Reshaping an antibody against the eIF2D PUA domain

A lone tryptophan marked our site on the PUA domain of human eukaryotic translation initiation factor 2D. The site also held a hydrophobic stretch and a loop bearing lysine and arginine. Every structure here, and every gain, loss or tie, was computed rather than measured.

The target: LPTFTTWPLVLEKLVGGADLMLPGLVMPPAGLPQVQKGDLCAISLVGNRAPVAIGVAAMSTAEMLTSGLKGRGFSVLHTYQ

The starting antibody Fv: VH: EVQLVQSGAEVKKPGESLKISCKGSGYNFAYSYIGWVRQMPGKGLEWMGIIDPYYSNTRYSPSFQGQVTISADKSITTAYLQWSSLKASDTAMYYCARLDGESQDAGFDLWGQGTLVTVSS VL: DIVMTQTPLSSPVTLGQPASISCRSSQSLVDSDGDTYLSWLQQRPGQPPRLLIYEVSNRFSGVPDRFSGSGAGTDFTLKISRVEAEDVGVYYCMQDHRWPLTFGGGTKVEIK

In silico complex, binder last:
Amino acid sequence: LPTFTTWPLVLEKLVGGADLMLPGLVMPPAGLPQVQKGDLCAISLVGNRAPVAIGVAAMSTAEMLTSGLKGRGFSVLHTYQ
Amino acid sequence: EVQLVQSGAEVKKPGESLKISCKGSGYNFAYSYIGWVRQMPGKGLEWMGIIDPYYSNTRYSPSFQGQVTISADKSITTAYLQWSSLKASDTAMYYCARLDGESQDAGFDLWGQGTLVTVSS
Amino acid sequence: DIVMTQTPLSSPVTLGQPASISCRSSQSLVDSDGDTYLSWLQQRPGQPPRLLIYEVSNRFSGVPDRFSGSGAGTDFTLKISRVEAEDVGVYYCMQDHRWPLTFGGGTKVEIK
């Protein structure tokens, strides 16, 4: 799956039922995976490749990159404790 | 205790270099964005750019691209704004502000006290 | 860039009376989920800006309830129901919907 990265304490919010919002999205040097709205994605913590959640992209990568760091990036379907 | 503390006021001449700082404390600095805002004397606020301190990825507002350098050192929880050659038009107050990535709250909720930069012959 | 236009430039107000500040954007601030990314900041004399309102109408923590935000699309309003001496300052709207982030020109609230 395309894999996106978040900050460690964001996981607590995802486990509590929150979606992944753009302020919590990490921009790695290699750039973001290319996705469209509706694509299935994995979510991992920075510095760790193992997924901590799966979700659905709520916007395209192009929309994420033109954002002012606001909005829902992903609808979270499942978190792996 | 959660705060951004900026370096002190600067008086400079045109052509000199300058690097001002913004130190975060009381939160996880590397997991938040830092933005820089200019306020020219008697004028409004202008976004200059933002940085992700974890990867040092920057985005600049178009009018500031190539005019300043934004950088960060997460090991000392500090962001920087620097000029290689100051102009008189760089005279302004400069603020840093945090967007807390971990809270996912939607705002720049924490601001530094400001650094006054005066550039005159 | 999204241009943010504030009116009035200056709003002299009698203590205890309401103040109303308008902000208009050159483009819609609404995302595909229907959320609207308009914030209000306060800058008291000699102080840094502080966040008052985010997403049109949400008061930030510690902001008194005399401050309220409203609006939709491209037309937004900040209201102060009863102006107090500590409310003197310049108020900025800000959009964080699209890069680059942009501010309105500011509205000065002062006691007459």
């Amino acid at each position: 799956l395309p894999t996106f990265t978040t900050w460690p304490l964001v996981l607590e919010k995802l486990v509590g039922g929150a979606d992944l919002m753009l302020p919590g999205l990490v921009m790695p040097p290699a750039g973001l995976p290319q996705v469209q709205k509706g694509d299935l994605c994995a979510i991992s913590l920075v510095g760790n490749r193992a997924p901590v959640a799966i979700g659905v992209a709520a916007m395209s990568t192009a929309e994420m990159l033109t954002s002012g760091l606001k909005g829902r990036g992903f609808s979270v379907l499942h978190t792996y404790q | 205790e959660v705060q951004l503390v900026q370096s002190g006021a600067e008086v400079k001449k045109p052509g000199e270099s300058l690097k001002i700082s913004c130190k975060g404390s009381g939160y996880n600095f590397a997991y938040s964005y830092i933005g820089w805002v200019r306020q020219m004397p008697g004028k409004g606020l202008e976004w200059m750019g933002i940085i992700d301190p974890y990867y040092s990825n920057t985005r600049y507002s178009p009018s500031f691209q190539g005019q300043v350098t934004i950088s960060a050192d997460k090991s000392i929880t500090t962001a920087y704004l620097q000029w290689s050659s100051l102009k008189a038009s760089d005279t302004a107050m400069y603020y840093c502000a945090r967007l807390d990535g971990e809270s996912q709250d939607a705002g720049f909720d924490l601001w530094g006290q400001g650094t006054l930069v005066t550039v005159s012959s | 860039d999204i241009v943010m236009t504030q009116t009035p430039l200056s709003s002299p107000v009698t203590l205890g009376q309401p103040a109303s500040i308008s902000c208009r954007s050159s483009q819609s601030l609404v995302d595909s989920d229907g959320d609207t990314y308009l914030s209000w900041l306060q800058q008291r004399p000699g102080q840094p800006p502080r966040l008052l309102i985010y997403e049109v109408s949400n008061r930030f923590s510690g902001v008194p309830d005399r401050f309220s935000g409203s609006g939709a699309g491209t037309d937004f309003t900040l209201k102060i129901s009863r102006v107090e001496a500590e409310d003197v300052g310049v108020y900025y709207c800000m959009q964080d919907h699209r890069w680059p982030l942009t501010f309105g020109g500011g509205t000065k609230v002062e006691i007459k």

I'll tag antibody residues HC or LC, for heavy or light chain, and untagged residues belong to the target. Numbering runs sequentially along each chain. The starting design was our first running best.

Trial 1. The swaps were HC Gly107 to Trp and LC Arg98 to Tyr. The glycine had grazed Lys70, and the arginine had brushed Thr66 through Gly68. For this variant, predicted binding strength persisted, and neither swap was kept. Both rings stayed peripheral, which probably explained the tie.

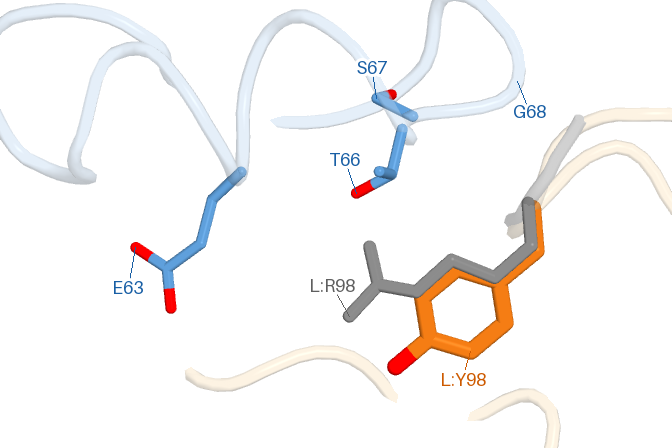
LC Arg98 (gray) to Tyr (orange), with target Glu63, Thr66, Ser67 and Gly68 in blue. Only one of the repeated predictions is pictured each time, with dashes for its possible hydrogen bonds; the text counts only contacts that most of the models share.

Trial 2. HC Gln104 to Gly accompanied the peripheral LC Arg98 to Tyr. The glutamine had touched Val10 and Met21 and hydrogen-bonded to the Asp19 and Met21 backbones. My read of the prediction: probably a loss in affinity. Glycine surrendered those contacts, the likely cause, while the tyrosine again made little contact.

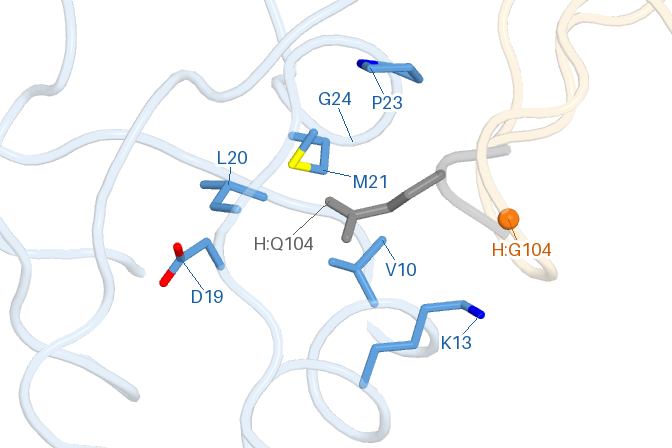
HC Gln104 to Gly, with target Val10, Asp19 and Met21.

Trial 3. Next came HC Pro53 to Ala and LC His97 to Tyr. The proline had no lasting target contact, and the histidine shared a backbone hydrogen bond with Gly68. The binder was predicted to be tighter than the running best, and replaced it. Neither position changed its contacts, so they did not explain the gain.

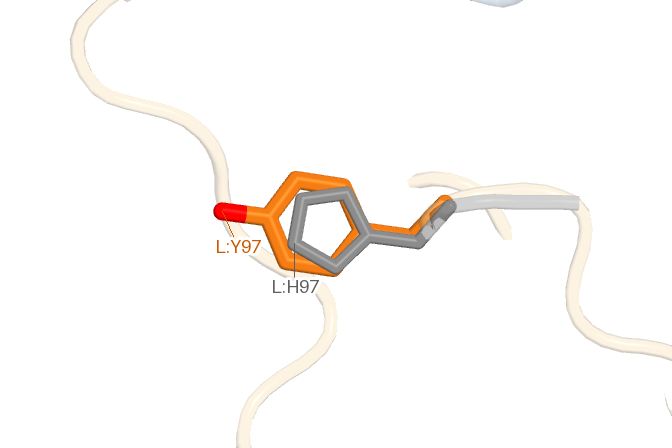
LC His97 to Tyr, with no target residue near enough to draw.

Trial 4. HC Gln104 to Tyr altered the residue holding Val10, Asp19 and Met21, and LC Ser32 to Thr altered one grazing Lys37. Introducing the pair slightly increased predicted affinity, and both were carried forward. The threonine made no lasting contact, while the ring lay against Lys13, Met21, Pro23 and Gly24. Broader packing may have compensated for glutamine's hydrogen bonds.

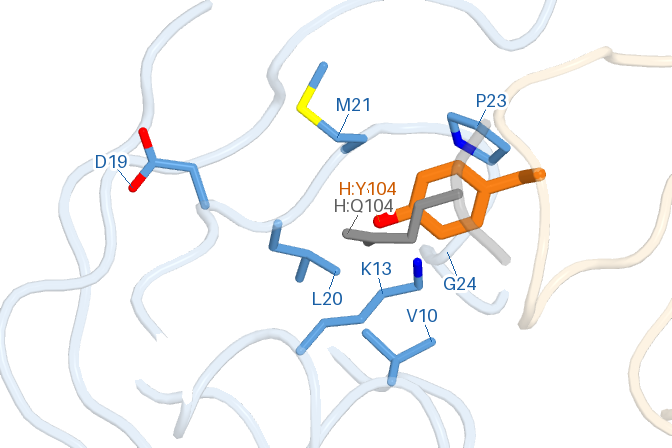
HC Gln104 to Tyr, with target Lys13, Met21, Pro23 and Gly24.

Trial 5. HC Gly107 to Asp came with LC Trp99 to Leu. The glycine had skimmed Lys70, and the tryptophan's backbone had bonded to Thr66. Computed binding strength shrank. Yet aspartate formed a salt bridge with Lys70, and leucine kept the backbone bond and touched Gly68. Heavy-chain contacts lost at Ser67 and Leu69 may have outweighed those additions.

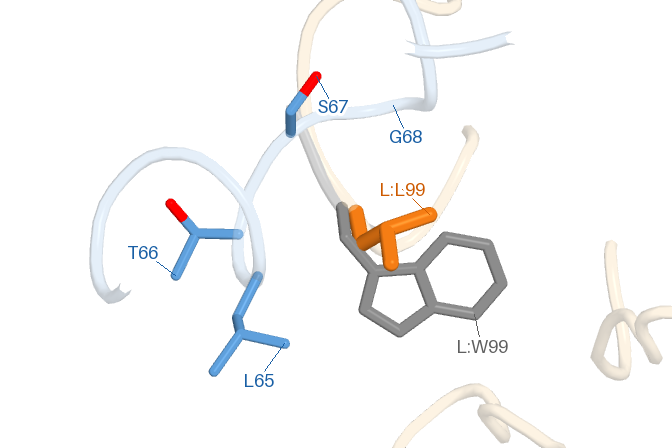
LC Trp99 to Leu, with target Leu65 through Gly68.

Trial 6. The swaps were HC Asp52 to Ile and HC Arg59 to Tyr. The aspartate had scarcely reached Met27, while the arginine had hydrogen-bonded to the Leu65 and Ser67 backbones. I read the prediction as probably no real difference, and the running best stood. Isoleucine settled against Trp7 and Met27, but tyrosine lost arginine's bonds, so the effects may have cancelled.

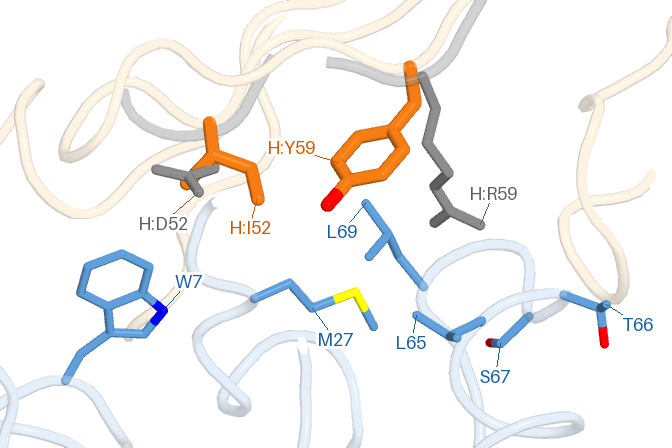
HC Arg59 to Tyr and HC Asp52 to Ile, with target Trp7, Met27, Leu65 and Ser67.

Trial 7. LC Tyr37 to Asp joined LC Asp96 to Glu. The tyrosine had rested on Lys70 and Gly71, and the original aspartate had salt-bridged Lys70. The modelled binder was likely looser than the running best. Both new acids touched Lys70, but neither formed a salt bridge. Placement and aromatic packing apparently mattered more than added negative charge.

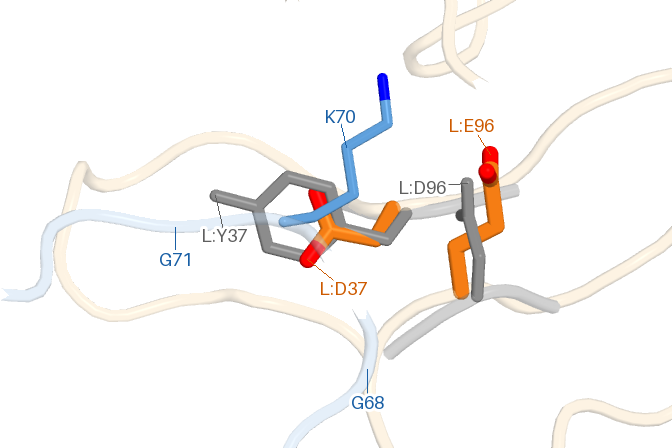
LC Asp96 to Glu and LC Tyr37 to Asp, with target Gly68, Lys70 and Gly71.

Trial 8. HC Ser103 to Glu came with HC Tyr104 to Gln. The serine had no regular target partner, while the tyrosine had covered Lys13, Met21, Pro23 and Gly24. Introducing them left predicted affinity about unchanged, and neither was kept. Glutamate salt-bridged Lys13 and glutamine recovered its backbone bonds, perhaps an even trade for the ring's packing.

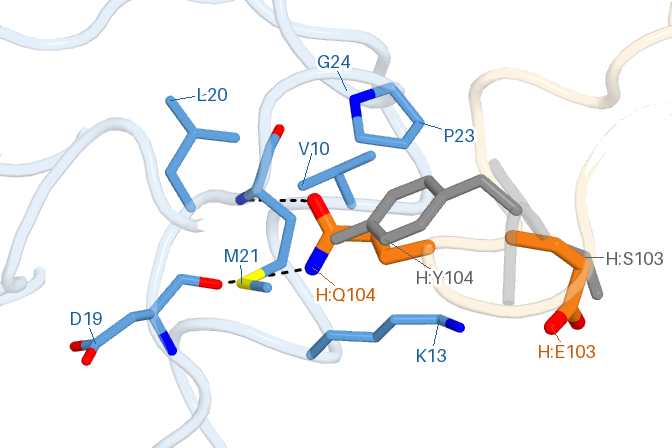
HC Tyr104 to Gln and HC Ser103 to Glu, with target Lys13, Asp19 and Met21.

Trial 9. Next were HC Tyr33 to Trp and HC Ala106 to His. The tyrosine had touched Leu69 and bonded to the Leu25 backbone, and the alanine had grazed Lys70. Expected binding strength held steady, so the running best remained. Tryptophan exchanged the hydrogen bond for packing against Met27, plausibly of similar worth, and histidine stayed marginal.

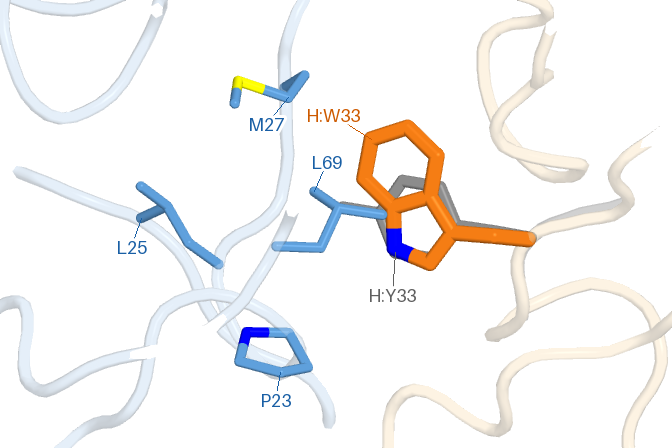
HC Tyr33 to Trp, with target Leu25, Met27 and Leu69.

Trial 10. HC Tyr33 to Trp returned beside Leu25 and Leu69, now with HC Tyr55 to Met. The latter tyrosine had spanned Val26 through Pro29 and Val46. My read on this pair: probably a loss in modelled affinity. Tryptophan behaved as before, methionine missed Val46, and HC Asn57 lost its bond to Met27. Given the previous tie, I suspected that the missing ring had supported this patch.

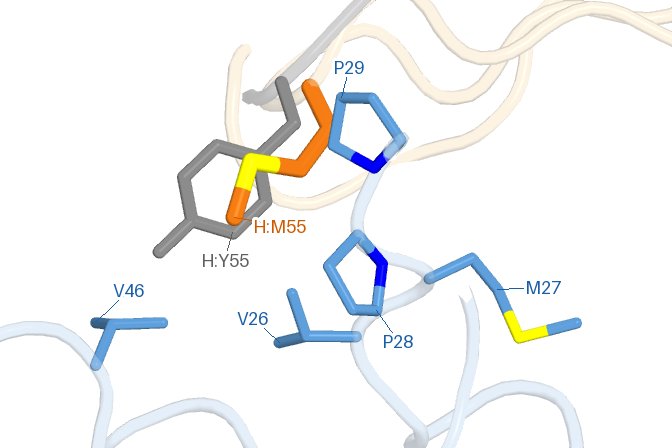
HC Tyr55 to Met, with target Val26 through Pro29 and Val46.

Trial 11. HC Tyr104 to Gln was paired with LC Tyr97 to Thr. The first tyrosine had covered the Met21 patch, and the second had bonded to Gly68 through its backbone. The binder was computed to be looser than the running best. Threonine preserved that bond, while glutamine touched Lys13 and Met21 and bonded to Asp19. Since glutamine was tolerated in trial 8, the light-chain swap seemed the likelier cause, though its contacts offered no reason.

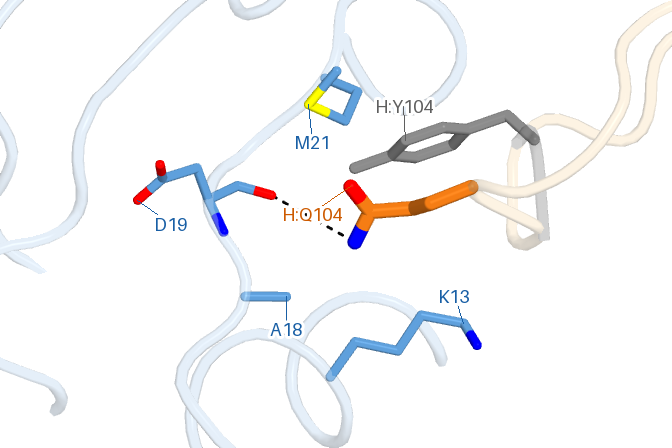
HC Tyr104 to Gln, with the old binder overlaid on the new pose beside target Lys13, Asp19 and Met21.

Trial 12. HC Asp52 to Phe altered the residue skimming Met27, and HC Tyr104 to Gly altered the one over the Met21 patch. Together they left predicted affinity about where it was, and neither was retained. Phenylalanine engaged Trp7, Val26 and Met27, whereas glycine only brushed Pro23. New packing in one place may have paid for its removal in another.

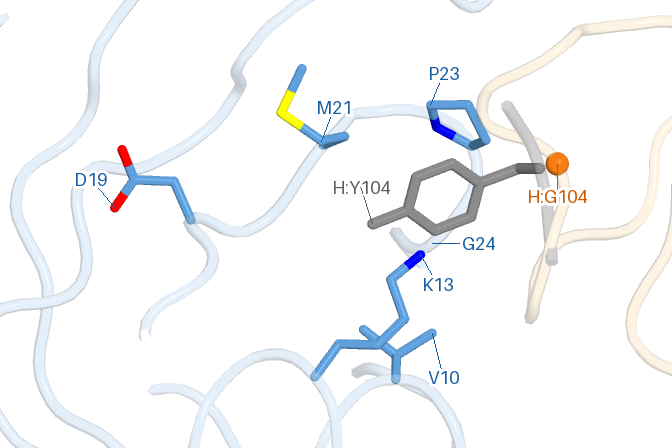
HC Tyr104 to Gly, with target Lys13, Met21, Pro23 and Gly24.

Trial 13. The same positions, beside Met27 and over Met21, received HC Asp52 to Leu and HC Tyr104 to Gln. For this variant, predicted binding strength grew, making it the running best. Leucine nestled against Trp7 and Met27, and glutamine regained its bonds to Asp19 and Met21. Restoring glutamine had brought no gain in earlier pairs, so the likelier reason was a hydrocarbon replacing a charge beside hydrophobic residues.

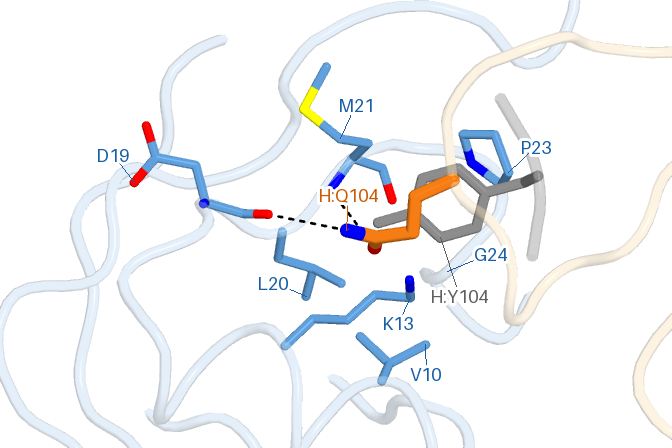
HC Tyr104 to Gln, with target Val10, Asp19 and Met21.

Trial 14. HC Glu102 to Thr came with HC Gln104 to Leu. The glutamate had touched Trp7, Leu9 and Val10 and bonded to the Leu9 backbone, and the glutamine had held Val10, Asp19 and Met21. My read of the prediction: probably no real difference, and neither was adopted. Threonine kept the packing and added a backbone bond to Lys13, while leucine met Met21 and Pro23, perhaps offsetting the lost hydrogen bonds.

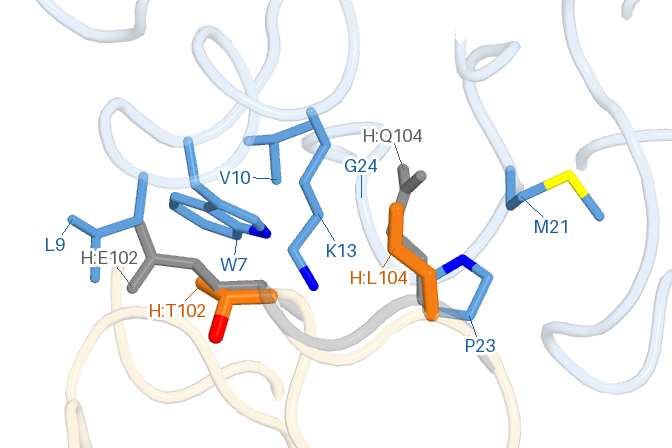
HC Gln104 to Leu and HC Glu102 to Thr, with target Trp7, Leu9, Met21 and Pro23.

Trial 15. The swaps were HC Tyr31 to Asp and LC Leu101 to Gln. The tyrosine had leaned on Trp7 and Pro8, and the leucine on Gly68. The binder was predicted to be looser than the running best. Glutamine bonded to the Gly68 backbone, but aspartate missed Pro8, and HC Glu102 lost contacts along Trp7, Leu9 and Val10. An acid probably suited this nonpolar patch poorly, although either swap could have contributed.

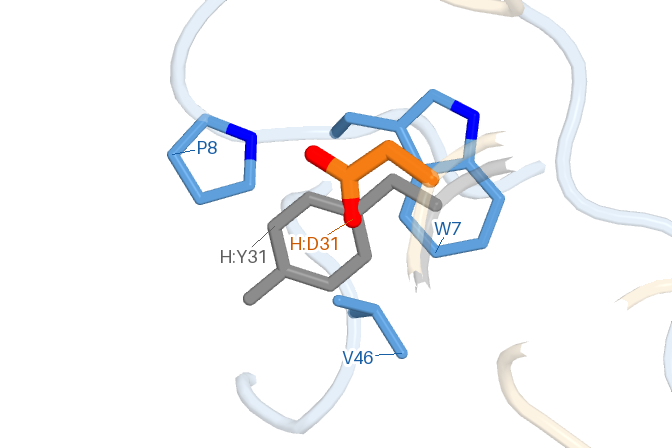
HC Tyr31 to Asp, with target Trp7, Pro8 and Val46.

Trial 16. HC Leu99 to Gly joined LC Tyr37 to Asp. The leucine had bridged Pro23 and Leu69, and the tyrosine had covered Lys70 and Gly71. Introducing them greatly decreased predicted affinity. Glycine made no lasting contact, and aspartate retained only Lys70. Stripping packing from both places probably left this target loop poorly supported.

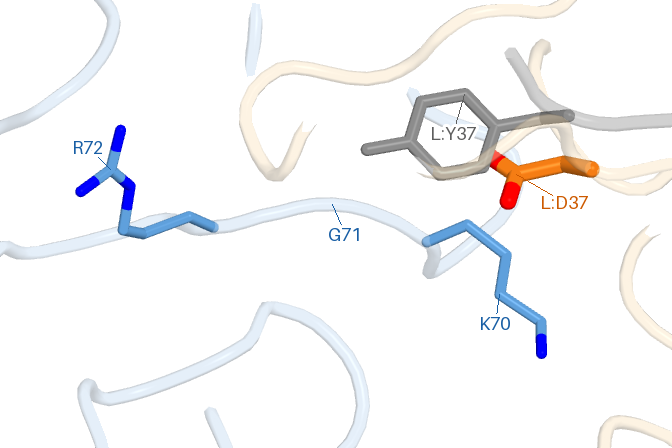
LC Tyr37 to Asp, with target Lys70, Gly71 and Arg72.

The overall best came from trial 13, carrying HC Asp52 to Leu, HC Pro53 to Ala, LC Ser32 to Thr and LC His97 to Tyr. It was predicted to bind far better than the start, with a confidently modelled interface.

Its sequence: VH: EVQLVQSGAEVKKPGESLKISCKGSGYNFAYSYIGWVRQMPGKGLEWMGIILAYYSNTRYSPSFQGQVTISADKSITTAYLQWSSLKASDTAMYYCARLDGESQDAGFDLWGQGTLVTVSS VL: DIVMTQTPLSSPVTLGQPASISCRSSQSLVDTDGDTYLSWLQQRPGQPPRLLIYEVSNRFSGVPDRFSGSGAGTDFTLKISRVEAEDVGVYYCMQDYRWPLTFGGGTKVEIK

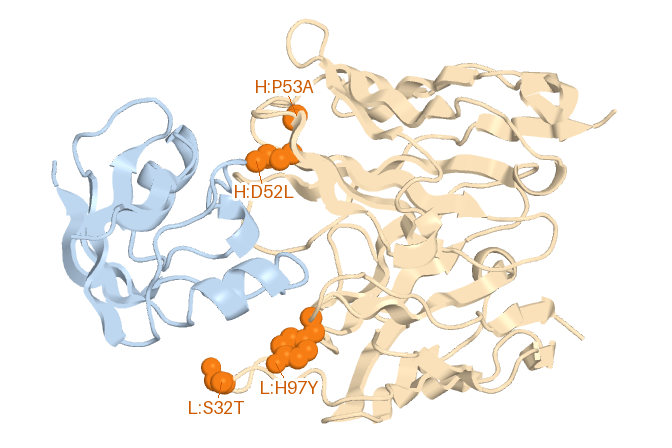
The whole final complex, with the target pale blue, the binder pale orange and side chains differing from the start as orange spheres.

So what did this target want? Swaps always came in pairs, so individual preferences remained inferences. Around Trp7 and Val26 through Pro29, the predictions favored aromatic rings at HC 31 and HC 55, and leucine at HC 52. Near Met21, HC 104 accepted either hydrogen-bonding glutamine or a packing side chain. Along Leu65 through Gly71, they favored HC Arg59 for backbone bonds, HC Leu99 and LC Tyr37 for packing, and the short acid LC Asp96. They also favored HC Ala53 together with LC Tyr97, for unclear reasons. They argued against replacing interface tyrosines with acids, cutting well-packed side chains down to glycine, and counting on an extra salt bridge to deliver a gain.